The target is a MarR-family DNA-binding transcriptional regulator from Rhodobacterales.

Target sequence: MMMTKEHIHRIHRLAHREWTAAARKLDLSFNEFEYLSAVQAEEDRMRIEDAHGQHLQDIVATLGVTKASASTMIAKLEGRGLVTRFQCQVDARAQHIVLTDAGRALMAQGEAVYERVAARLNSTNE

Starting minibinder sequence: SMSREERIARVLKRLMELARENGNDEAFYYYSFLYRMIVRSGHFNLLTDEDIEYLEEVAREME

Predicted complex (target, then binder):
């Protein structure tokens, strides 16, 4: 059995390596993928719960980043056509941030990276 | 009683918080990546029970 510290480091190293390879093909860093994933999660919550919170603030809380960093990255992703913003119809203080069709397509490809890493690690975790 | 999944999410989030409080950006990025890979993507089975116990010990040491 691999030592526990080494096992956790192996998980991190494999996942990071897979993302480095994917970034070259997808033009999508792990950090960008994390934000797209957070946007999708808020989009699903909004649709189900009719949430009135600010999407940026929810992304900040989910990712544990500063508001300035989140604002900069969301603007970058918006400039790439991967997300878009609009004002909440119910609460004018809130902005909804959602994936575009291009953002959804890229997310699906990024999700396949996690599945490959998980499959490799589960097959060796006997 | 806390589920295994809740326990994993709690310890990884706590490690991120402690790393931030200690000004350790490298540790913050490391645990943030693990949180997203395991908790956000739903791959909780990547961690063994021993892994969870180790992470909880690391969190106690960082406090």
């Amino acid at each position: 059995m691999m030592m526990t510290k080494e096992h956790i480091h192996r998980i991190h190293r494999l996942a990071h390596r897979e993302w480095t390879a994917a970034a070259r093909k997808l033009d999508l860093s792990f950090n960008e993928f994390e934000y797209l994933s957070a946007v999708q999660a808020e989009e699903d919550r909004m649709r189900i719960e009719d949430a009135h919170g600010q999407h940026l603030q929810d992304i900040v809380a989910t990712l544990g980043v500063t508001k300035a960093s989140a604002s900069t990255m969301i603007a970058k992703l918006e400039g790439r056509g991967l997300v878009t913003r609009f004002q909440c119809q119910v609460d004018a203080r809130a902005q909804h941030i959602v994936l575009t069709d291009a953002g959804r397509a890229l997310m699906a490809q990024g999700e396949a990276v996690y599945e490959r890493v998980a499959a490799r690690l589960n097959s060796t975790n006997e | 009683s806390m589920s295994r999944e809740e326990r994993i999410a709690r310890v990884l989030k706590r490690l991120m918080e402690l790393a931030r409080e200690n000004g350790n950006d490298e540790a913050f990025y490391y645990y943030s990546f693990l949180y997203r890979m395991i908790v956000r993507s739903g791959h909780f089975n990547l961690l063994t029970d021993e892994d969870i116990e180790y992470l909880e010990e690391v969190a106690r040491e960082m406090e």

All structures and changes in binding described here are computed predictions, not measurements.

I need a binder at least as good as the running best, for now the starting design. Does the S41Y/H43K/N45Y variant clear that bar? No, it is predicted to fall short. In the binder's second helix, Y41 reaches target F33, E111 and Y114, where serine has no steady partner. In the following loop, K43 keeps the contact with target A118 and adds a salt bridge to E115, while position 45 still only grazes the target. These added contacts do not explain the loss.

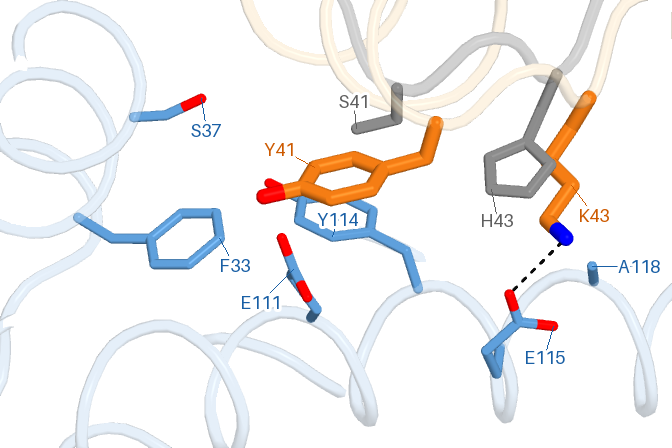
S41Y/H43K near target F33, E111, Y114, E115 and A118, with old side chains gray, new ones orange and target residues blue. The close-ups each come from a single predicted structure, whose polar contacts are dashed; some don't hold up in repeat predictions, and the text doesn't count them.

Will S41T let the binder engage the target more strongly? Yes, far more strongly in the prediction, and this variant becomes the running best. Threonine rests against target Y114 and A118, and binder H43 gains contact with target A119. The extra methyl group probably fills a small gap that serine leaves open.

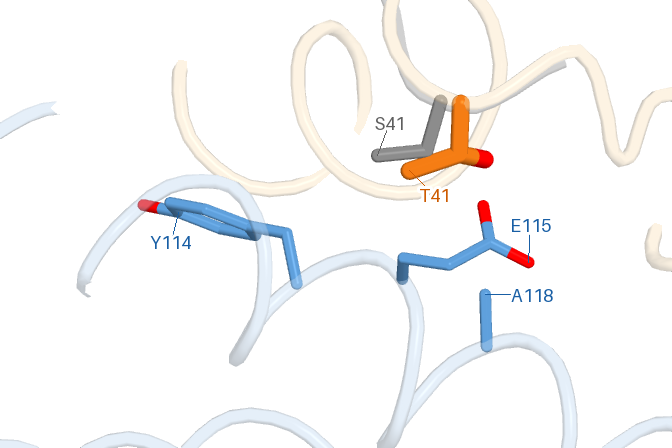
S41T beside target Y114, E115 and A118, with the old binder laid onto the new pose.

Hypothetically, would L34R make this binder worse at binding the target or better? Far worse, by prediction. Binder L34, in the second helix, lies against target H12, whereas the arginine variant cannot be placed reliably on the target. A long, charged side chain may be hard to accommodate here.

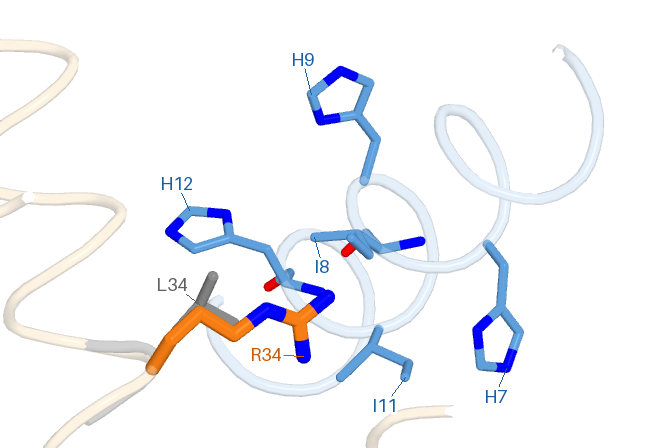
L34R laid onto the earlier design's pose, near target I8, I11 and H12.

Does L34N, in your opinion, push the binder's affinity up or down? Down, as computed. Asparagine trades leucine's packing against target H12 for a hydrogen bond to it, and binder E50 picks up contact with target T4. The polar bond apparently does not repay the loss of nonpolar surface.

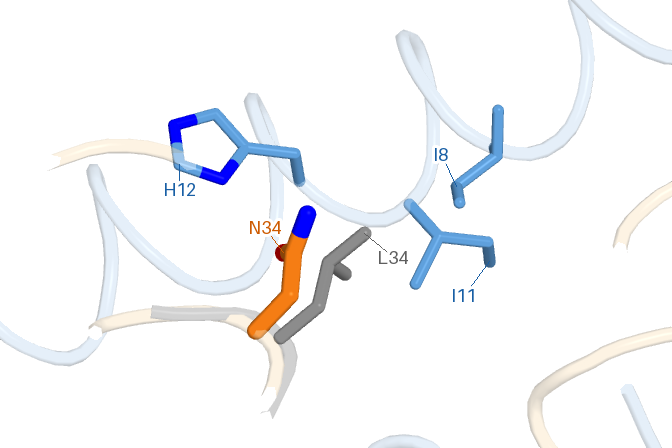
L34N beside target I8, I11 and H12.

After F33L/L34K/T41F, does the binder bind the target more or less avidly? Far less avidly, the prediction suggests. In the running best, binder F33 nestles among target H12, A15, H16, W19, F30 and Y114, with L34 and T41 making their contacts along the same helix. The variant has no dependable bound structure, so the blame cannot be divided, though lysine at 34 recalls the arginine result.

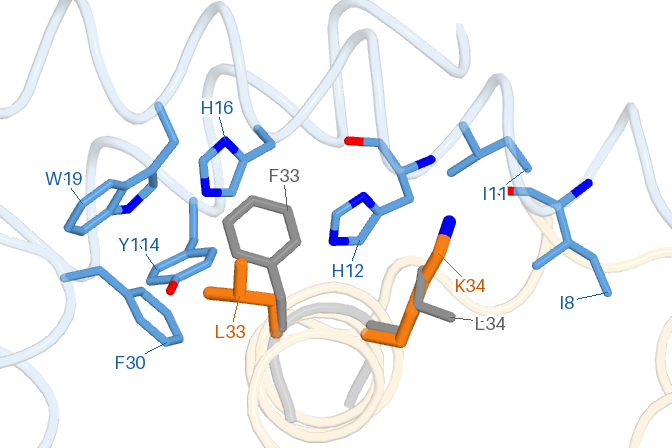
F33L/L34K laid onto the earlier design's pose, near target H12, H16, W19, F30 and Y114.

What's R20K/M37F/T41S likely to do to binding? It is expected to diminish it. In the binder's first helix, K20 loses arginine's hydrogen bond to the backbone of target L63. In the second, F37 keeps methionine's contacts with target A15, A118 and L121 and adds I11, Y114 and V117, while S41 lets go of target A118. Undoing the helpful threonine is a plausible cause, though it is not isolated here.

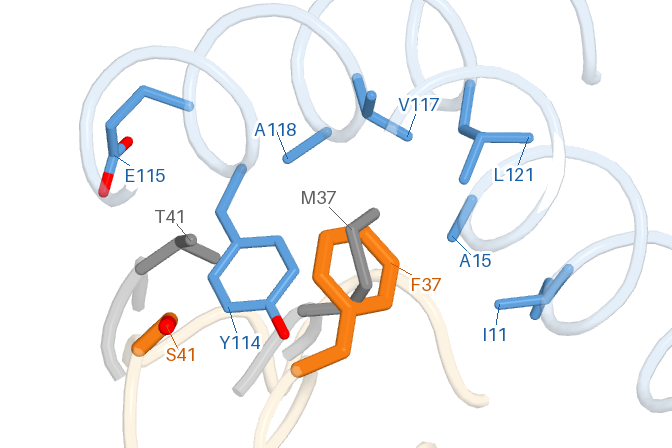
M37F/T41S among target I11, A15, Y114, V117, A118 and L121.

Is the R20S/R36V/M37I variant at least as good as the running best? No, its modelled binding falls short. Binder R36, in the second helix, forms a salt bridge with target E34 and a hydrogen bond with S37, whereas valine offers only packing, against target F30 and Y114. Binder S20 loses the backbone bond, and I37 lies against target A15, Y114 and V117. Any of these changes could contribute.

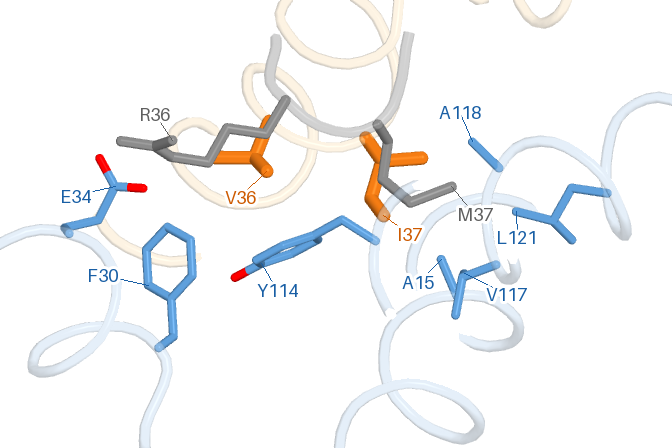
R36V/M37I near target A15, F30, E34, Y114 and V117.

Will L34Y/N45S/D51K give the binder a stronger hold on the target? No, a far weaker one is predicted, and how the variant would sit is uncertain. Besides L34, it replaces binder N45, which hydrogen-bonds to target N122, and D51 in the third helix, which hydrogen-bonds to target H7 and touches I8. Bulk at 34 and reversed charge at 51 are both suspects.

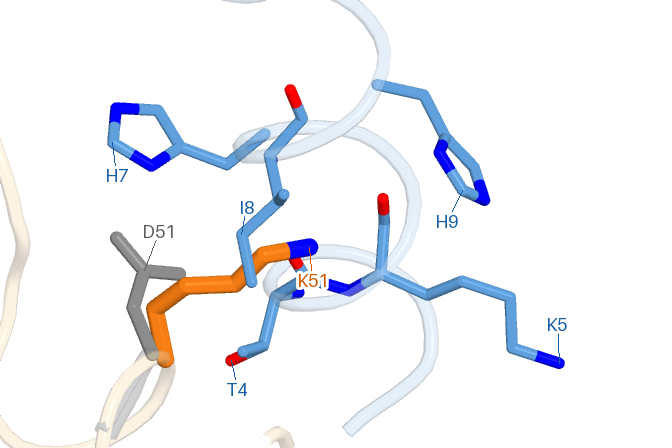
D51K laid onto the earlier design's pose, near target T4, K5, H7 and I8.

Would R36I alone make the binder worse or better? Worse, in the computed comparison. Isoleucine keeps arginine's packing against target F33 and Y114 and adds F30, but cannot bond to E34 or S37. This part of the target seems to reward a polar tip as well as a nonpolar stem.

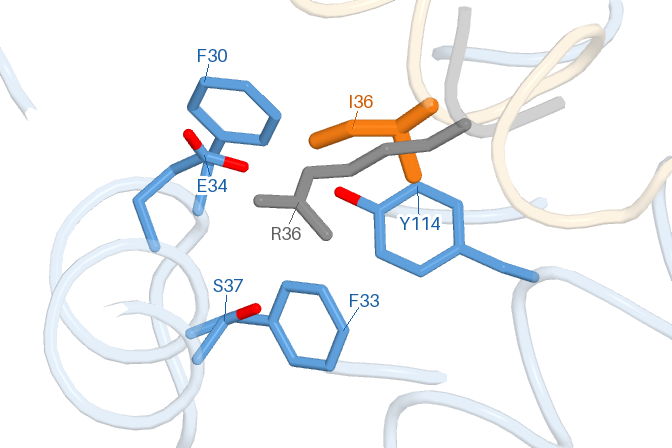
R36I among target F30, F33, E34, S37 and Y114.

Which way do you think R40M pushes affinity, up or down? The predicted direction is down. Binder R40, in the second helix, forms a salt bridge with target E111, while methionine finds no lasting partner. Binder L46 also loses contact with target A118. The missing charge pair is the likeliest explanation.

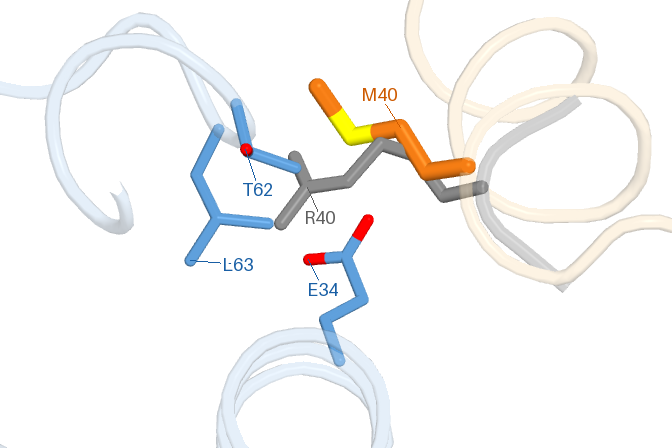
R40M with target E34, T62 and L63, the old binder laid onto the new pose.

After M37D, is the target bound more or less avidly? Much less avidly, according to the prediction, which yields no trustworthy arrangement of the complex. Binder M37 lies against nonpolar target A15, A118 and L121. Burying aspartate there would probably strip water from its charge with nothing to compensate.

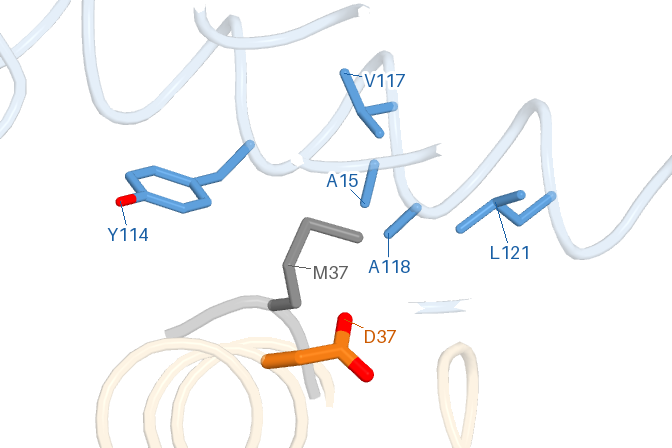
M37D laid onto the earlier design's pose, near target A15, Y114, V117, A118 and L121.

What's E50A likely to do to binding? Likely nothing: predicted binding is about the same, and the running best stays. Glutamate and alanine at this third-helix position both merely brush target T4, so there seems little to gain or lose.

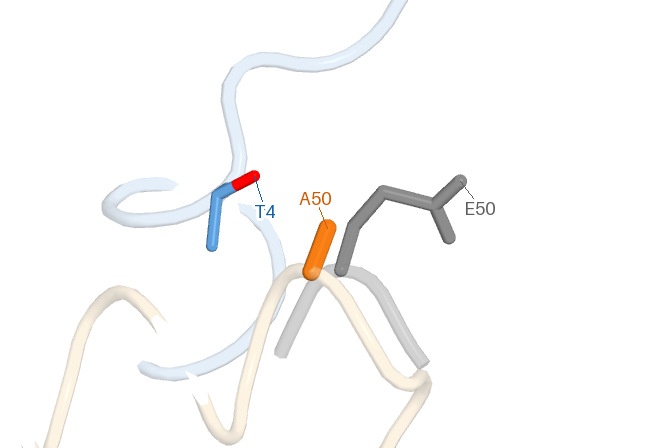
E50A beside target T4.

With the running best as the bar, does the R36E variant clear it? No, it is computed to fall short. Glutamate still lies against target F33 and Y114, but it puts a negative charge near target E34, where arginine makes a salt bridge. Repulsion probably contributes, and a new hydrogen bond from binder R40 to target S37 does not rescue the variant.

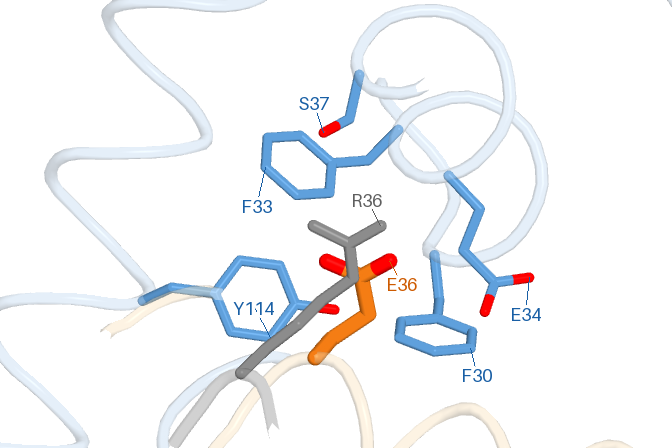
R36E among target F30, F33, E34, S37 and Y114.

Will Y29M/R36H/H43K let the binder engage the target more strongly? No, less strongly, as modelled. Binder M29 touches target F30 as tyrosine does. H36 offers target E34 a hydrogen bond in place of the salt bridge and misses S37, while binder K43 loses histidine's hydrogen bond to target E115. The result fits a preference for arginine at 36, without isolating it.

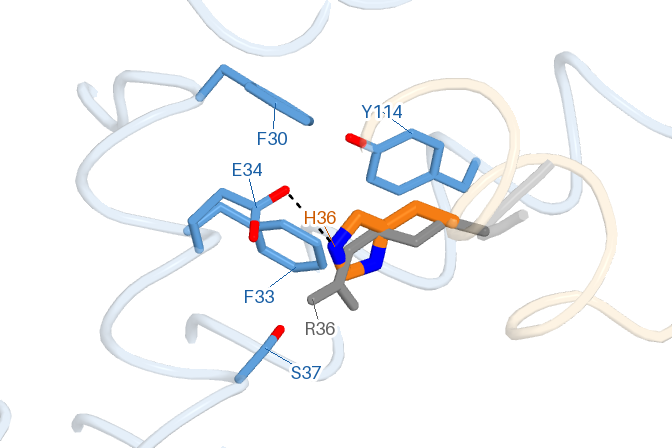
R36H among target F30, F33, E34, S37 and Y114.

Hypothetically, would L47M make binding worse or better? Far worse, the prediction says. Neither side chain at this loop position steadily touches the target, so direct contacts do not explain it. Elsewhere, binder Y29, F33 and H43 lose contact with target F30, Y114 and A119 respectively, hinting that leucine helps hold the binder in shape.

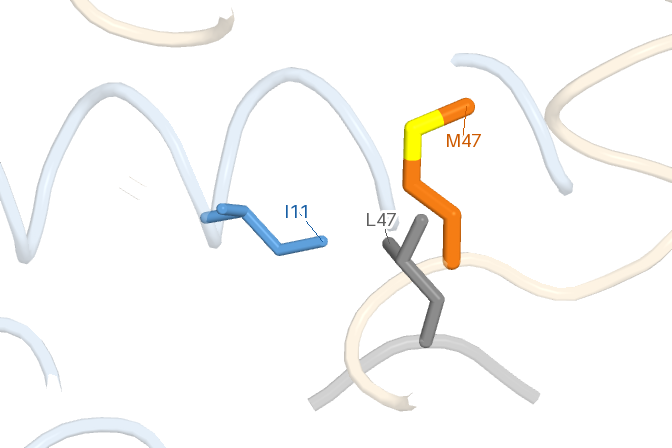
L47M with target I11.

Would you say F33H pushes affinity up or down? Up, by prediction, making this variant the running best, with T41 retained. Histidine gives up phenylalanine's contact with target A15 but stays among H12, H16, W19, F30 and Y114, and adds a hydrogen bond to Y114. Binder L34 now also reaches target I8 and I11. A smaller ring that can both pack and hydrogen-bond seems to suit this partly polar, aromatic pocket.

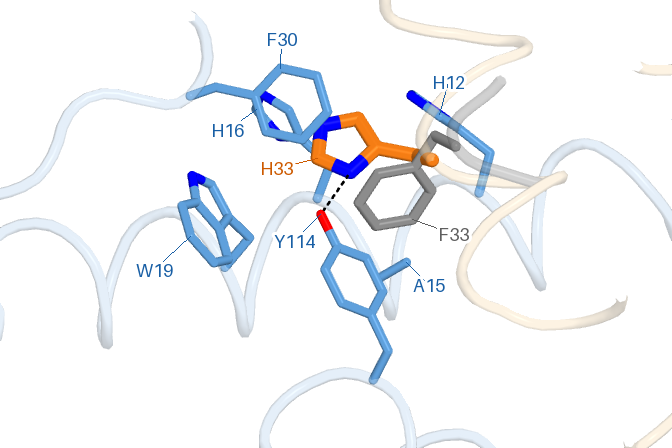
F33H among target H12, A15, H16, W19, F30 and Y114.

After F28Y/M37V/H43Q, does the binder bind more or less avidly? More avidly, it seems from the prediction, and all three replacements enter the running best. In the second helix, Y28 packs against target E34 and hydrogen-bonds to it, where phenylalanine hardly makes contact. Binder V37 keeps target Y114, V117 and A118 but leaves A15. Binder Q43 keeps the contact with target A118 and the hydrogen bond to N122, dropping the one to E115. The tyrosine hydroxyl is a tempting explanation, but no variant tests it alone.

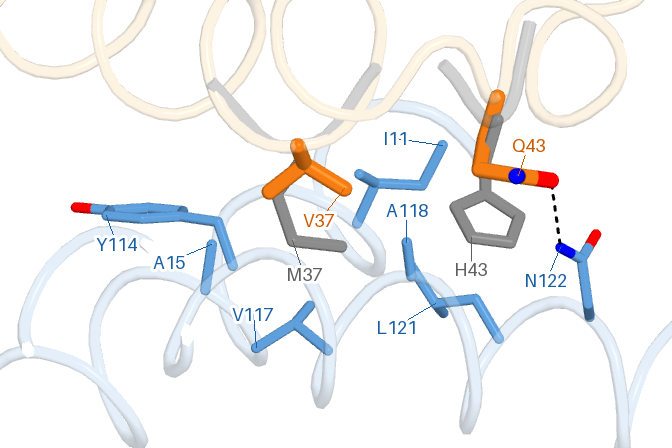
M37V/H43Q near target A15, Y114, V117, A118 and N122.

What's R20K/N45L/E50D likely to do to binding? Little or nothing is predicted, so the running best stays. Here binder K20 preserves the hydrogen bond to the backbone of target L63, and D50 still just skims target T4. Binder L45 loses the bond to target N122, while binder S32 and R36 lose their hydrogen bond and salt bridge to target E34. The contacts do not explain why these losses cost so little.

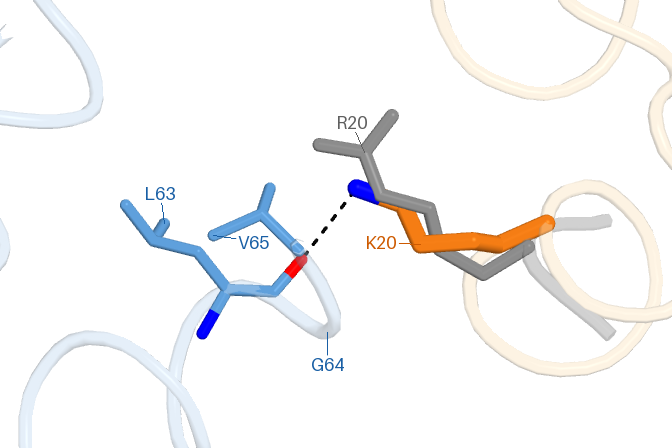
R20K beside target L63, G64 and V65.

The best design overall carries F28Y/F33H/M37V/S41T/H43Q. It is predicted to bind far better than the start, with a confidently modelled interface.

Its sequence: SMSREERIARVLKRLMELARENGNDEAYYYYSHLYRVIVRTGQFNLLTDEDIEYLEEVAREME

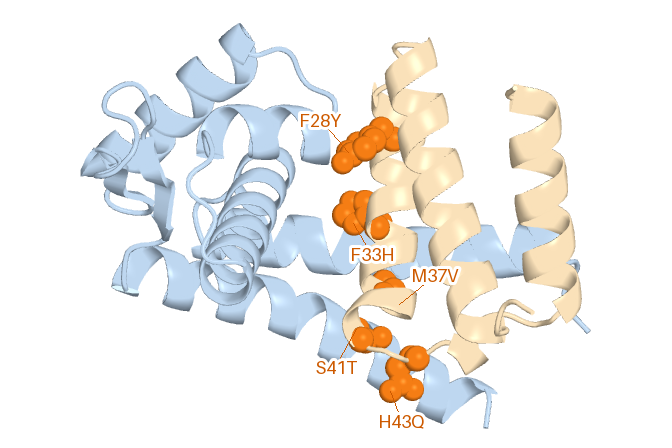
The whole final complex, with the target pale blue, the binder pale orange and side chains that differ from the start as orange spheres.

Against this target, the predictions favor a binder whose second helix carries the interface. They prefer threonine at 41 against target Y114 and A118, histidine at 33 in the aromatic pocket, and leucine at 34 against target I8, I11 and H12. Position 37 suits a nonpolar side chain such as valine or methionine, although phenylalanine and isoleucine appear only in weaker combinations. Arginines at 36 and 40 complement target E34 and E111. Binder Y28 and Q43, favored together with V37, supply hydrogen bonds to target E34 and N122, while D51, Y54 and L55 in the third helix cover target I8.

The predictions argue against a charged or polar side chain at binder position 34, an acid at 36 or 37, and giving up the arginine at 36 or 40. Aromatic rings at 41 also look unpromising, though they are tried only alongside other replacements. Position 50 appears tolerant, but L47 is best kept, even though it makes no steady contact with the target.